The target is a MoaD/ThiS family protein from unclassified Gammaproteobacteria.

Target sequence: MTTIRFTSTIQRHVSAPDLEVDANTVDEALDRYFDRYPDVRSYVLDNQGAVRHHMLVLADGISITDRLRLSDSVGSDTELFIFQALSGG

Starting nanobody, numbered sequentially along the chain: QVQLVESGGGSVQAGGSLRLSCAASGSISGLVVAGWFRQAPGKEREGVAALDAGSGETYYANSVKGRFTVSLDNAKNTVYLQMNSLKPEDTALYYCAALWRVRTSSGKLTIREYWGQGTQVTVSA

Predicted structure:
Amino acid sequence: MTTIRFTSTIQRHVSAPDLEVDANTVDEALDRYFDRYPDVRSYVLDNQGAVRHHMLVLADGISITDRLRLSDSVGSDTELFIFQALSGG
Amino acid sequence: QVQLVESGGGSVQAGGSLRLSCAASGSISGLVVAGWFRQAPGKEREGVAALDAGSGETYYANSVKGRFTVSLDNAKNTVYLQMNSLKPEDTALYYCAALWRVRTSSGKLTIREYWGQGTQVTVSA
């Protein structure tokens, strides 16, 4: 199970609880997350499905490389952490 | 246990400069991301600058780009925010925040979020 977690800063705007999902890529993991918590999607992704400029997505503490298609691999011990680095940008 | 202690806040006239410091008690090798946030009265807390400790990349809000610089001093375990050309709208309580890689009691590595208590910056016209 891949664990998906958000920083406390996004929690002020939207309910974004921790969730464990079965997934092989970041894209799959986030899709399953947004199926459960759809209001979170627009805070993380733009209209093209890419990670928004002001958001960091970290897999086991390392920024993902494919912010456009989210193709980075994840596994059963992977922790995805989504951090809002900037506001209004 | 990681603790973050901010310092360097104060009052300054418009056009002035301040340097905020965020000293960390944890091993700097565990640092993943450091960031500076601010909250003005009646407004939501906003992120103004961030540094990815792994890649060295820095990120700035448009409102501070070109005026603020975030940096890391590994020898002192300290993250800085250099604030130049300050404006009255920069007046806020400034917080240091960090994501730190920590080991749980079971030996698993996880990321934890830490916040400082905040330091006040006041910019008069």

Every structure and binding effect described here is computed, and none is measured.

Q: Binder Val32, in CDR1, packs against target Leu58 and Gly61. What happens with Val32 to Pro?

A: Predicted affinity is about the same, and the starting sequence remains the working design. Proline only grazes Gly61, which suggests that losing the Leu58 contact is tolerable.

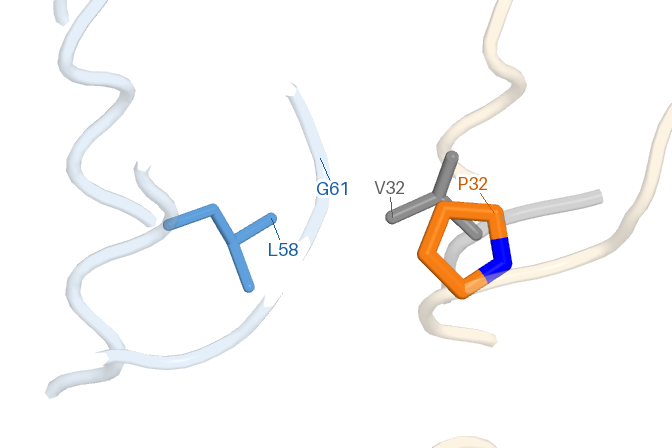
Val32 to Pro near target Leu58 and Gly61, with the old side chain gray, the new one orange and target residues blue. Dashes in these pictures mark polar contacts in a single prediction; the discussion ignores those that don't recur across predictions.

Q: Binder Asp52, in CDR2, hydrogen-bonds to target Ser63, while Arg101, in CDR3, brushes target Asp60 and Gly61. How does Asp52 to Tyr with Arg101 to Tyr fare?

A: It is far inferior by the score and is dropped. No reliable binding arrangement emerges. Aromatic rings may fit poorly against this polar target loop, but either change could be responsible.

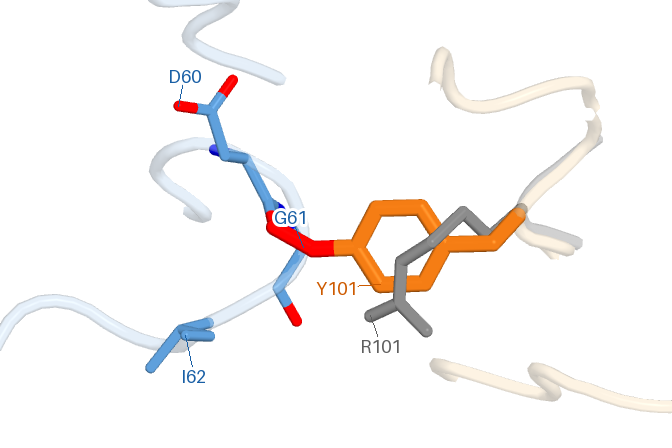
Arg101 to Tyr beside target Asp60, Gly61 and Ile62.

Q: Binder Ile111, in CDR3, makes backbone hydrogen bonds to target Arg5 and Glu79 and packs on Gly61 and Phe81. What about Ile111 to Asp?

A: Predicted affinity hardly moves, so isoleucine stays. Aspartate loses the Arg5 bond and the packing, and sits near the like charge of Glu79. New hydrogen bonds may compensate: Asp111 reaches the target backbone at Gly61, and binder Arg101 reaches it at Asp60.

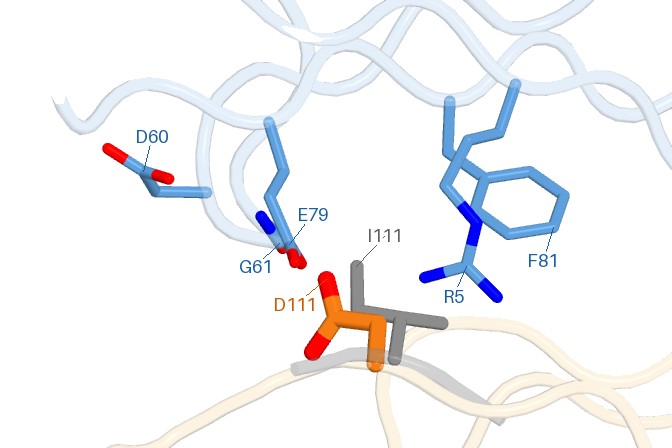
Ile111 to Asp among target Arg5, Gly61, Glu79 and Phe81.

Q: Binder Leu99, in CDR3, rests on target Thr7, Phe81 and Phe83, and Arg101 lightly touches the target's Asp60 loop. What follows from Leu99 to Thr with Arg101 to Gln?

A: The mutant is predicted to bind more weakly, cannot be placed with confidence and is set aside. Threonine probably covers the phenylalanines less well, although removing a positive charge near Asp60 could also matter.

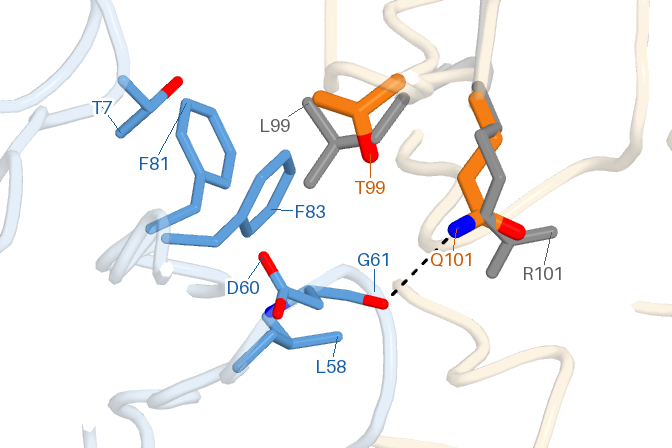
Leu99 to Thr and Arg101 to Gln near target Asp60, Phe81 and Phe83.

Q: Binder Ile28, in CDR1, has no steady contact, while Ile111 lies against target Gly61 and Phe81. What do Ile28 to Ser and Ile111 to Thr do together?

A: Predicted affinity rises, and this becomes the working design. Ser28 stays off the interface. Thr111 keeps the backbone bonds and Phe81 packing, and adds a hydrogen bond to target Glu79, which also gains a salt bridge from binder Arg101. These polar contacts are a plausible cause, though a contribution from Ser28 cannot be excluded.

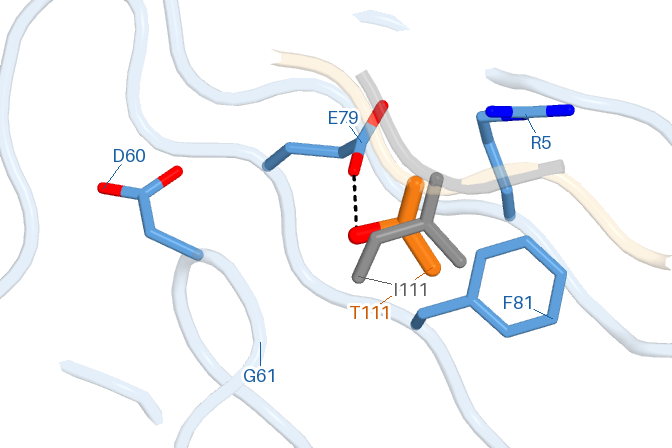
Ile111 to Thr beside target Arg5, Glu79 and Phe81.

Q: Neither binder Ser55, in CDR2, nor Leu109, in CDR3, touches the target consistently. What comes of Ser55 to Lys with Leu109 to Trp?

A: The pair is expected to enhance affinity, and both changes are carried forward. Lys55 packs on target Ser63 and hydrogen-bonds to the backbone of Ser63 and Ile64, while Trp109 finds no steady partner. Lysine's reach is the more visible explanation, but the changes are not tested separately.

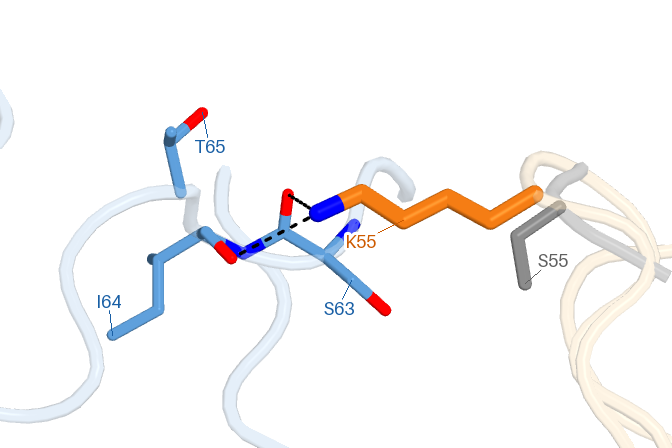
Ser55 to Lys near target Ser63, Ile64 and Thr65.

Q: Binder Val32 still sits on target Leu58 and Gly61. How does Val32 to Leu compare?

A: It is inferior by the score, so valine stays. Leucine touches the same residues. Binder Tyr59 gains contact with target His53, but Lys55 loses its bond to target Ser63 and Arg101 leaves target Gly61. The larger side chain may nudge its neighbors out of position.

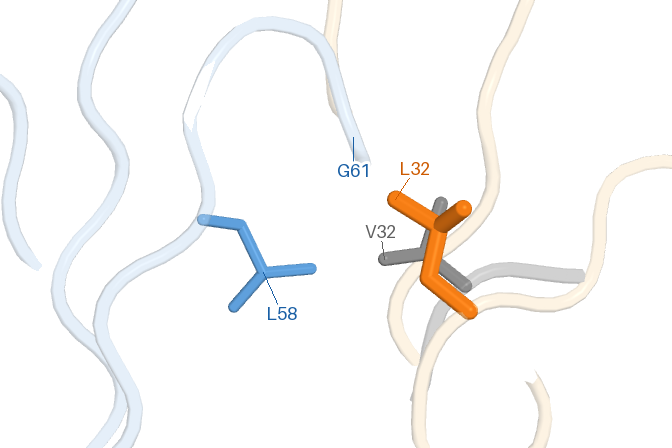
Val32 to Leu against target Leu58 and Gly61.

Q: Binder Leu99 covers target Phe81 and Phe83, and Thr111 hydrogen-bonds to target Glu79. What is the effect of Leu99 to Phe with Thr111 to Val?

A: Predicted affinity falls, and neither change is kept. Phe99 touches both rings and target Thr7, but binder Val33 loses target Leu58 and binder Phe37 loses Phe83. Val111 keeps the backbone bonds yet has no hydroxyl for Glu79. Crowding, the missing hydrogen bond or both could explain the result.

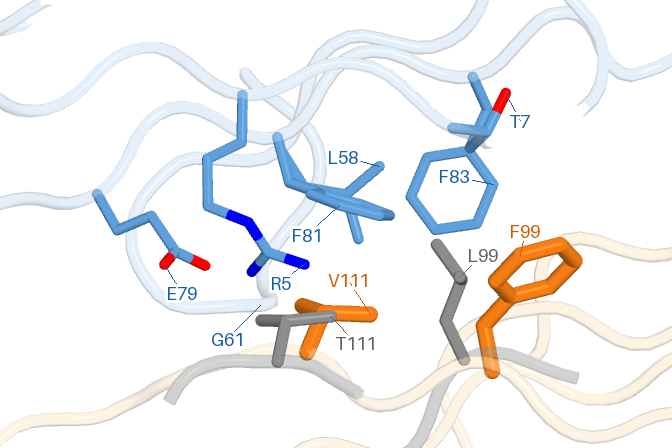
Leu99 to Phe and Thr111 to Val near target Thr7, Glu79, Phe81 and Phe83.

Q: Binder Val33, in CDR1, packs on target Leu56, Leu58 and Phe83. Glu113, in CDR3, packs on target Thr7 and hydrogen-bonds to Ser8. What about Val33 to Glu with Glu113 to Asn?

A: This mutant is predicted to bind far more weakly and is discarded. Its position on the target is uncertain. Burying a charge on a hydrophobic patch is probably costly, and the shorter, neutral asparagine may not hold Ser8 as glutamate does.

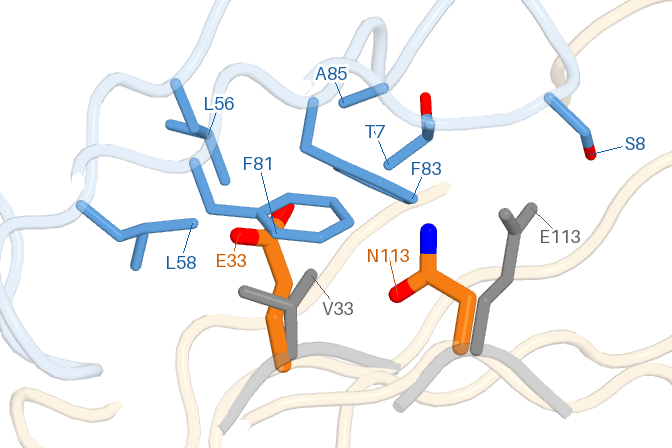
Val33 to Glu and Glu113 to Asn, laid onto the earlier design's pose, near target Ser8, Leu56, Leu58 and Phe83.

Q: Binder Tyr59, in CDR2, lies on target Leu56 and Leu86. Arg101 packs on target Asp60 and Gly61 and forms a salt bridge with Glu79. How do Tyr59 to Ser and Arg101 to Lys fare?

A: Together they are expected to reduce affinity, so the working design stands. Ser59 only skims Leu86. Lys101 bonds to the Asp60 backbone but lacks the salt bridge, and binder Ala50 loses target Ala85. Reduced hydrophobic cover is a likely cost, though lysine may share the blame.

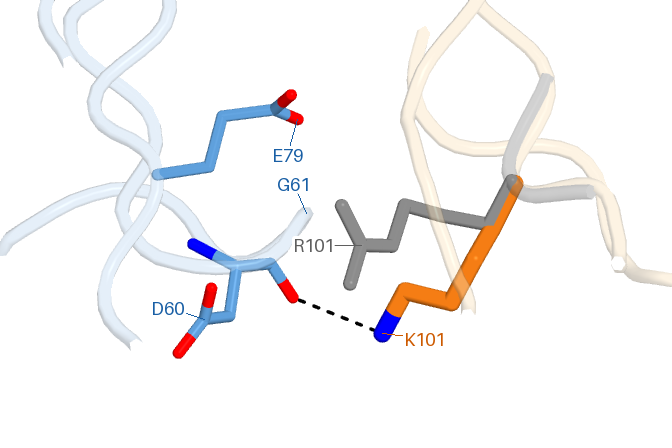
Arg101 to Lys near target Asp60, Gly61 and Glu79.

Q: Binder Thr111 bonds to target Arg5 and Glu79 and packs on Phe81. What does Thr111 to Gln do?

A: The mutant is predicted to bind more tightly and becomes the working design. Glutamine keeps those contacts, packs on target Asp60 and Gly61, and hydrogen-bonds to the backbone of Leu58, Gly61 and Glu79. Its long side chain and amide tip seem suited to backbone groups beyond threonine's reach. Binder Leu99 also gains target Leu58, and Trp115 bonds to target Ser8. Together these gains apparently outweigh losses that include Arg101's salt bridge.

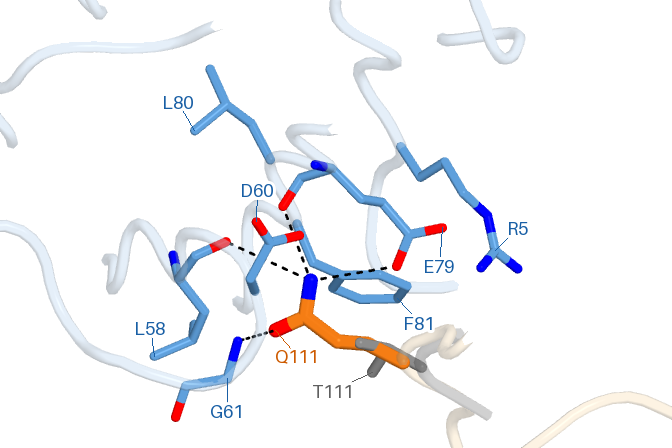
Thr111 to Gln among target Arg5, Leu58, Asp60, Gly61, Glu79 and Phe81.

Q: Binder Lys55 packs on target Ser63 and bonds to the Ile64 backbone. What happens with Lys55 to Arg?

A: The two are about level by the score, and lysine is retained. Arginine trades the Ile64 bond for bonds to the Ser63 backbone and target Thr65. Either long, positive side chain appears able to serve this loop.

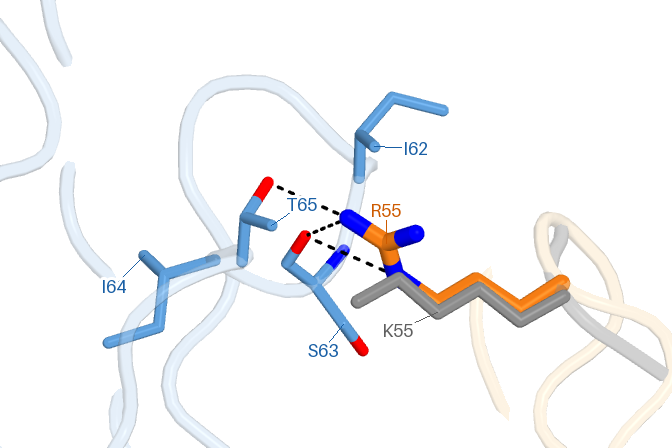
Lys55 to Arg beside target Ser63, Ile64 and Thr65.

Q: Binder Ser29, in CDR1, has no lasting contact, while Gln111 bonds to the target backbone at Leu58, Gly61 and Glu79. What about Ser29 to Ala with Gln111 to Thr?

A: Predicted affinity falls, and the mutant is dropped. Ala29 has no steady partner either. Thr111 gives up the Leu58 and Gly61 bonds, although binder Arg101 recovers its salt bridge. This mirrors the earlier comparison of threonine and glutamine, so position 111 is the probable cause.

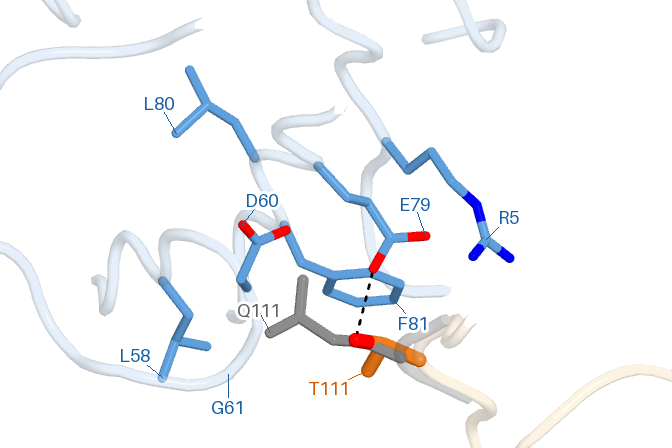
Gln111 to Thr near target Leu58, Gly61, Glu79 and Phe81.

Q: Binder Leu99 packs on target Leu58, Phe81 and Phe83, and Glu113 hydrogen-bonds to target Thr7 and Ser8. What results from Leu99 to Gly with Glu113 to Leu?

A: Predicted affinity falls sharply, with no dependable pose, and both changes are rejected. Glycine has no side chain to cover the hydrophobic patch, and leucine's side chain cannot accept hydrogen bonds. Either loss might suffice.

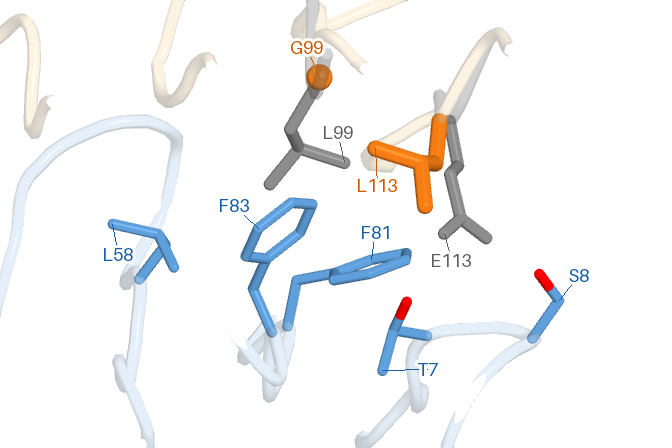
Leu99 to Gly and Glu113 to Leu, laid onto the earlier design's pose, near target Thr7, Ser8, Phe81 and Phe83.

Q: With Gln111 now in place, binder Val32 still touches target Leu58 and Gly61. How does Val32 to Leu fare in this setting?

A: It is again predicted to bind more weakly, and valine remains. Leucine keeps the same partners, while binder Arg101 stops packing on target Asp60. Extra bulk here seems once more to disturb a neighbor.

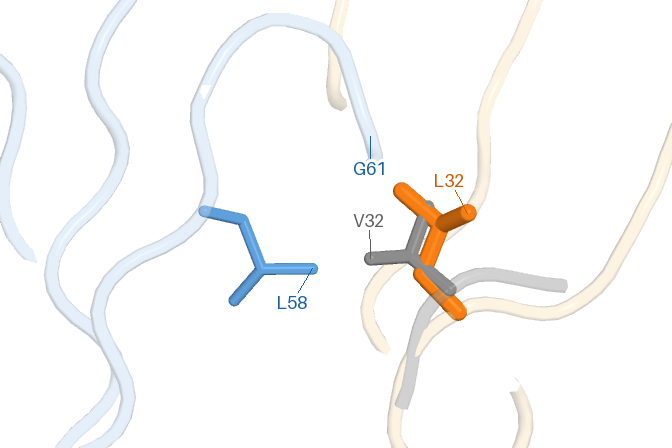
Val32 to Leu beside target Leu58 and Gly61.

Q: Binder Trp100, in CDR3, makes no steady contact with the target. What does Trp100 to Tyr do?

A: The mutant is superior by the score and becomes the working design. Tyr100 also stays clear of the target, though binder Lys55 regains its bond to the target's Ser63 backbone. The contacts do not really explain the gain, which may be an indirect effect on loop shape.

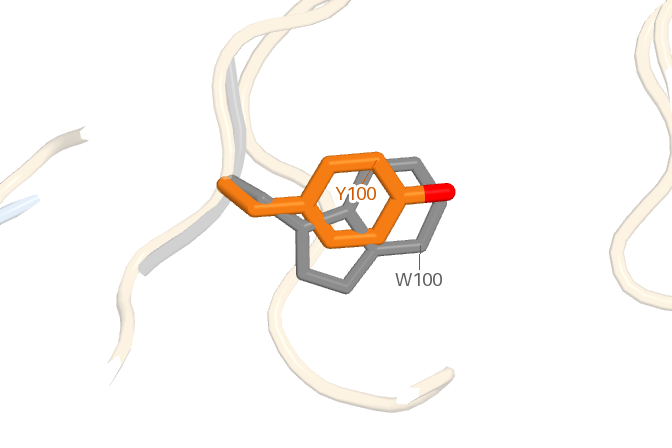
Trp100 to Tyr, with no target residue close enough to be drawn.

Q: Binder Val32 touches target Leu58 and Gly61, and Leu99 covers target Leu58, Phe81 and Phe83. What about Val32 to Trp with Leu99 to Gly?

A: This pair is expected to reduce affinity greatly and is not kept. The model finds no convincing complex. Tryptophan may crowd a site that already disfavors leucine, while glycine probably leaves a gap over the phenylalanines.

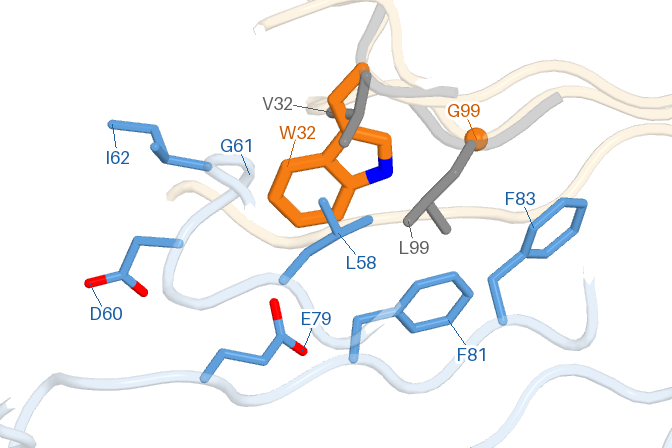
Val32 to Trp and Leu99 to Gly near target Leu58, Gly61, Phe81 and Phe83.

Q: Binder Asp52 bonds to target Ser63, and Gln111 to the target backbone at Leu58, Gly61 and Glu79. How do Asp52 to Asn and Gln111 to Ser compare?

A: The mutant is inferior by the score and is set aside. Asn52 still bonds to Ser63, but Ser111 falls short of Leu58 and Gly61, and binder Lys55 loses its bonds to the target backbone. Binder Arg101 gains salt bridges to target Asp60 and Glu79, apparently without making up the difference. Either change may contribute.

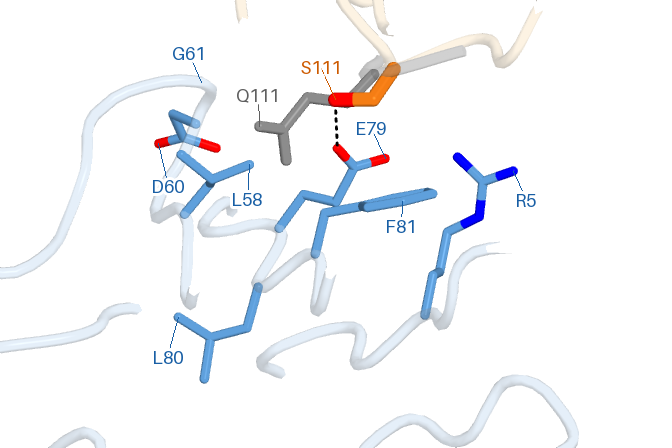
Gln111 to Ser near target Leu58, Gly61, Glu79 and Phe81.

Q: Binder Val32 packs on target Leu58 and Gly61, and Glu113 bonds to target Thr7 and Ser8. What follows from Val32 to Thr with Glu113 to Arg?

A: Predicted affinity falls steeply, so the working design is unchanged. The binder shifts on the target. Thr32 keeps only Gly61, Arg113 merely grazes target Phe83 and the tail from Ser87 to Gly89, and binder Gln111 loses target Arg5. Ser8 lies at the start of a helix, where a negative charge is generally welcome, so the charge reversal is the likelier cause, though it is not isolated.

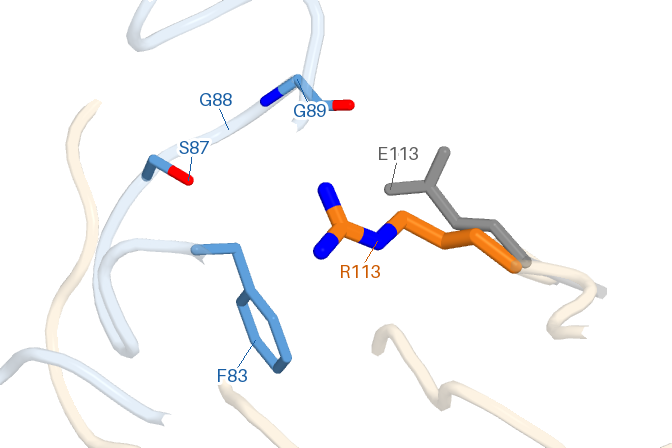
Glu113 to Arg, with the old binder laid onto the new pose, near target Phe83, Ser87, Gly88 and Gly89.

The best design overall carries Ile28 to Ser, Ser55 to Lys, Trp100 to Tyr, Leu109 to Trp and Ile111 to Gln. It has a confidently modelled interface and is predicted to bind far more tightly than the start.

Its sequence: QVQLVESGGGSVQAGGSLRLSCAASGSSSGLVVAGWFRQAPGKEREGVAALDAGKGETYYANSVKGRFTVSLDNAKNTVYLQMNSLKPEDTALYYCAALYRVRTSSGKWTQREYWGQGTQVTVSA

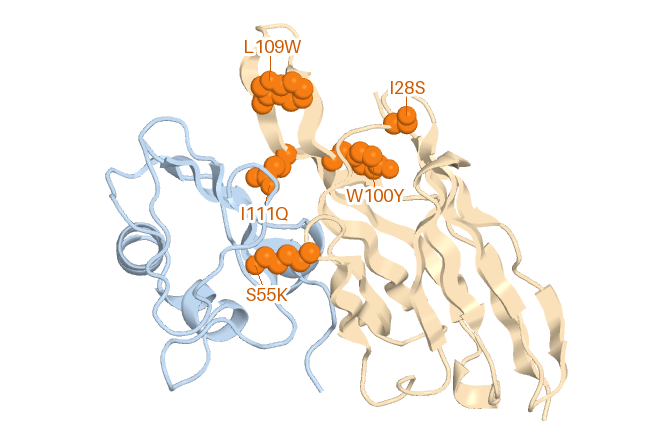
The whole final complex, with the target pale blue, the binder pale orange and side chains that differ from the start as orange spheres.

The predictions favor a hydrophobic center with well-placed polar contacts around it. Target Leu56, Leu58, Phe81 and Phe83 form a patch on the strands, covered by binder Val33 and Leu99, with Val32, Phe37 and Tyr59 alongside. Position 32 does best with something compact, such as valine or proline.

Along the edge, binder Thr110 and Gln111 hydrogen-bond to target Arg5 and Glu79. Glutamine is the favored residue at 111, probably because it also reaches the target backbone at Leu58 and Gly61. Binder Glu113 supplies an acidic partner for target Thr7 and Ser8, and Arg101 lies against target Asp60. The target's Ser63 loop suits a small hydrogen-bonding residue at binder position 52 and a long, positive one at 55. Tyrosine is preferred to tryptophan at 100, for reasons that remain unclear.

The predictions argue against extra bulk at binder position 32 and against shortening Gln111. They also warn against replacing Leu99 or Glu113, putting a charge at 33 or shrinking Tyr59, although those warnings all come from paired changes.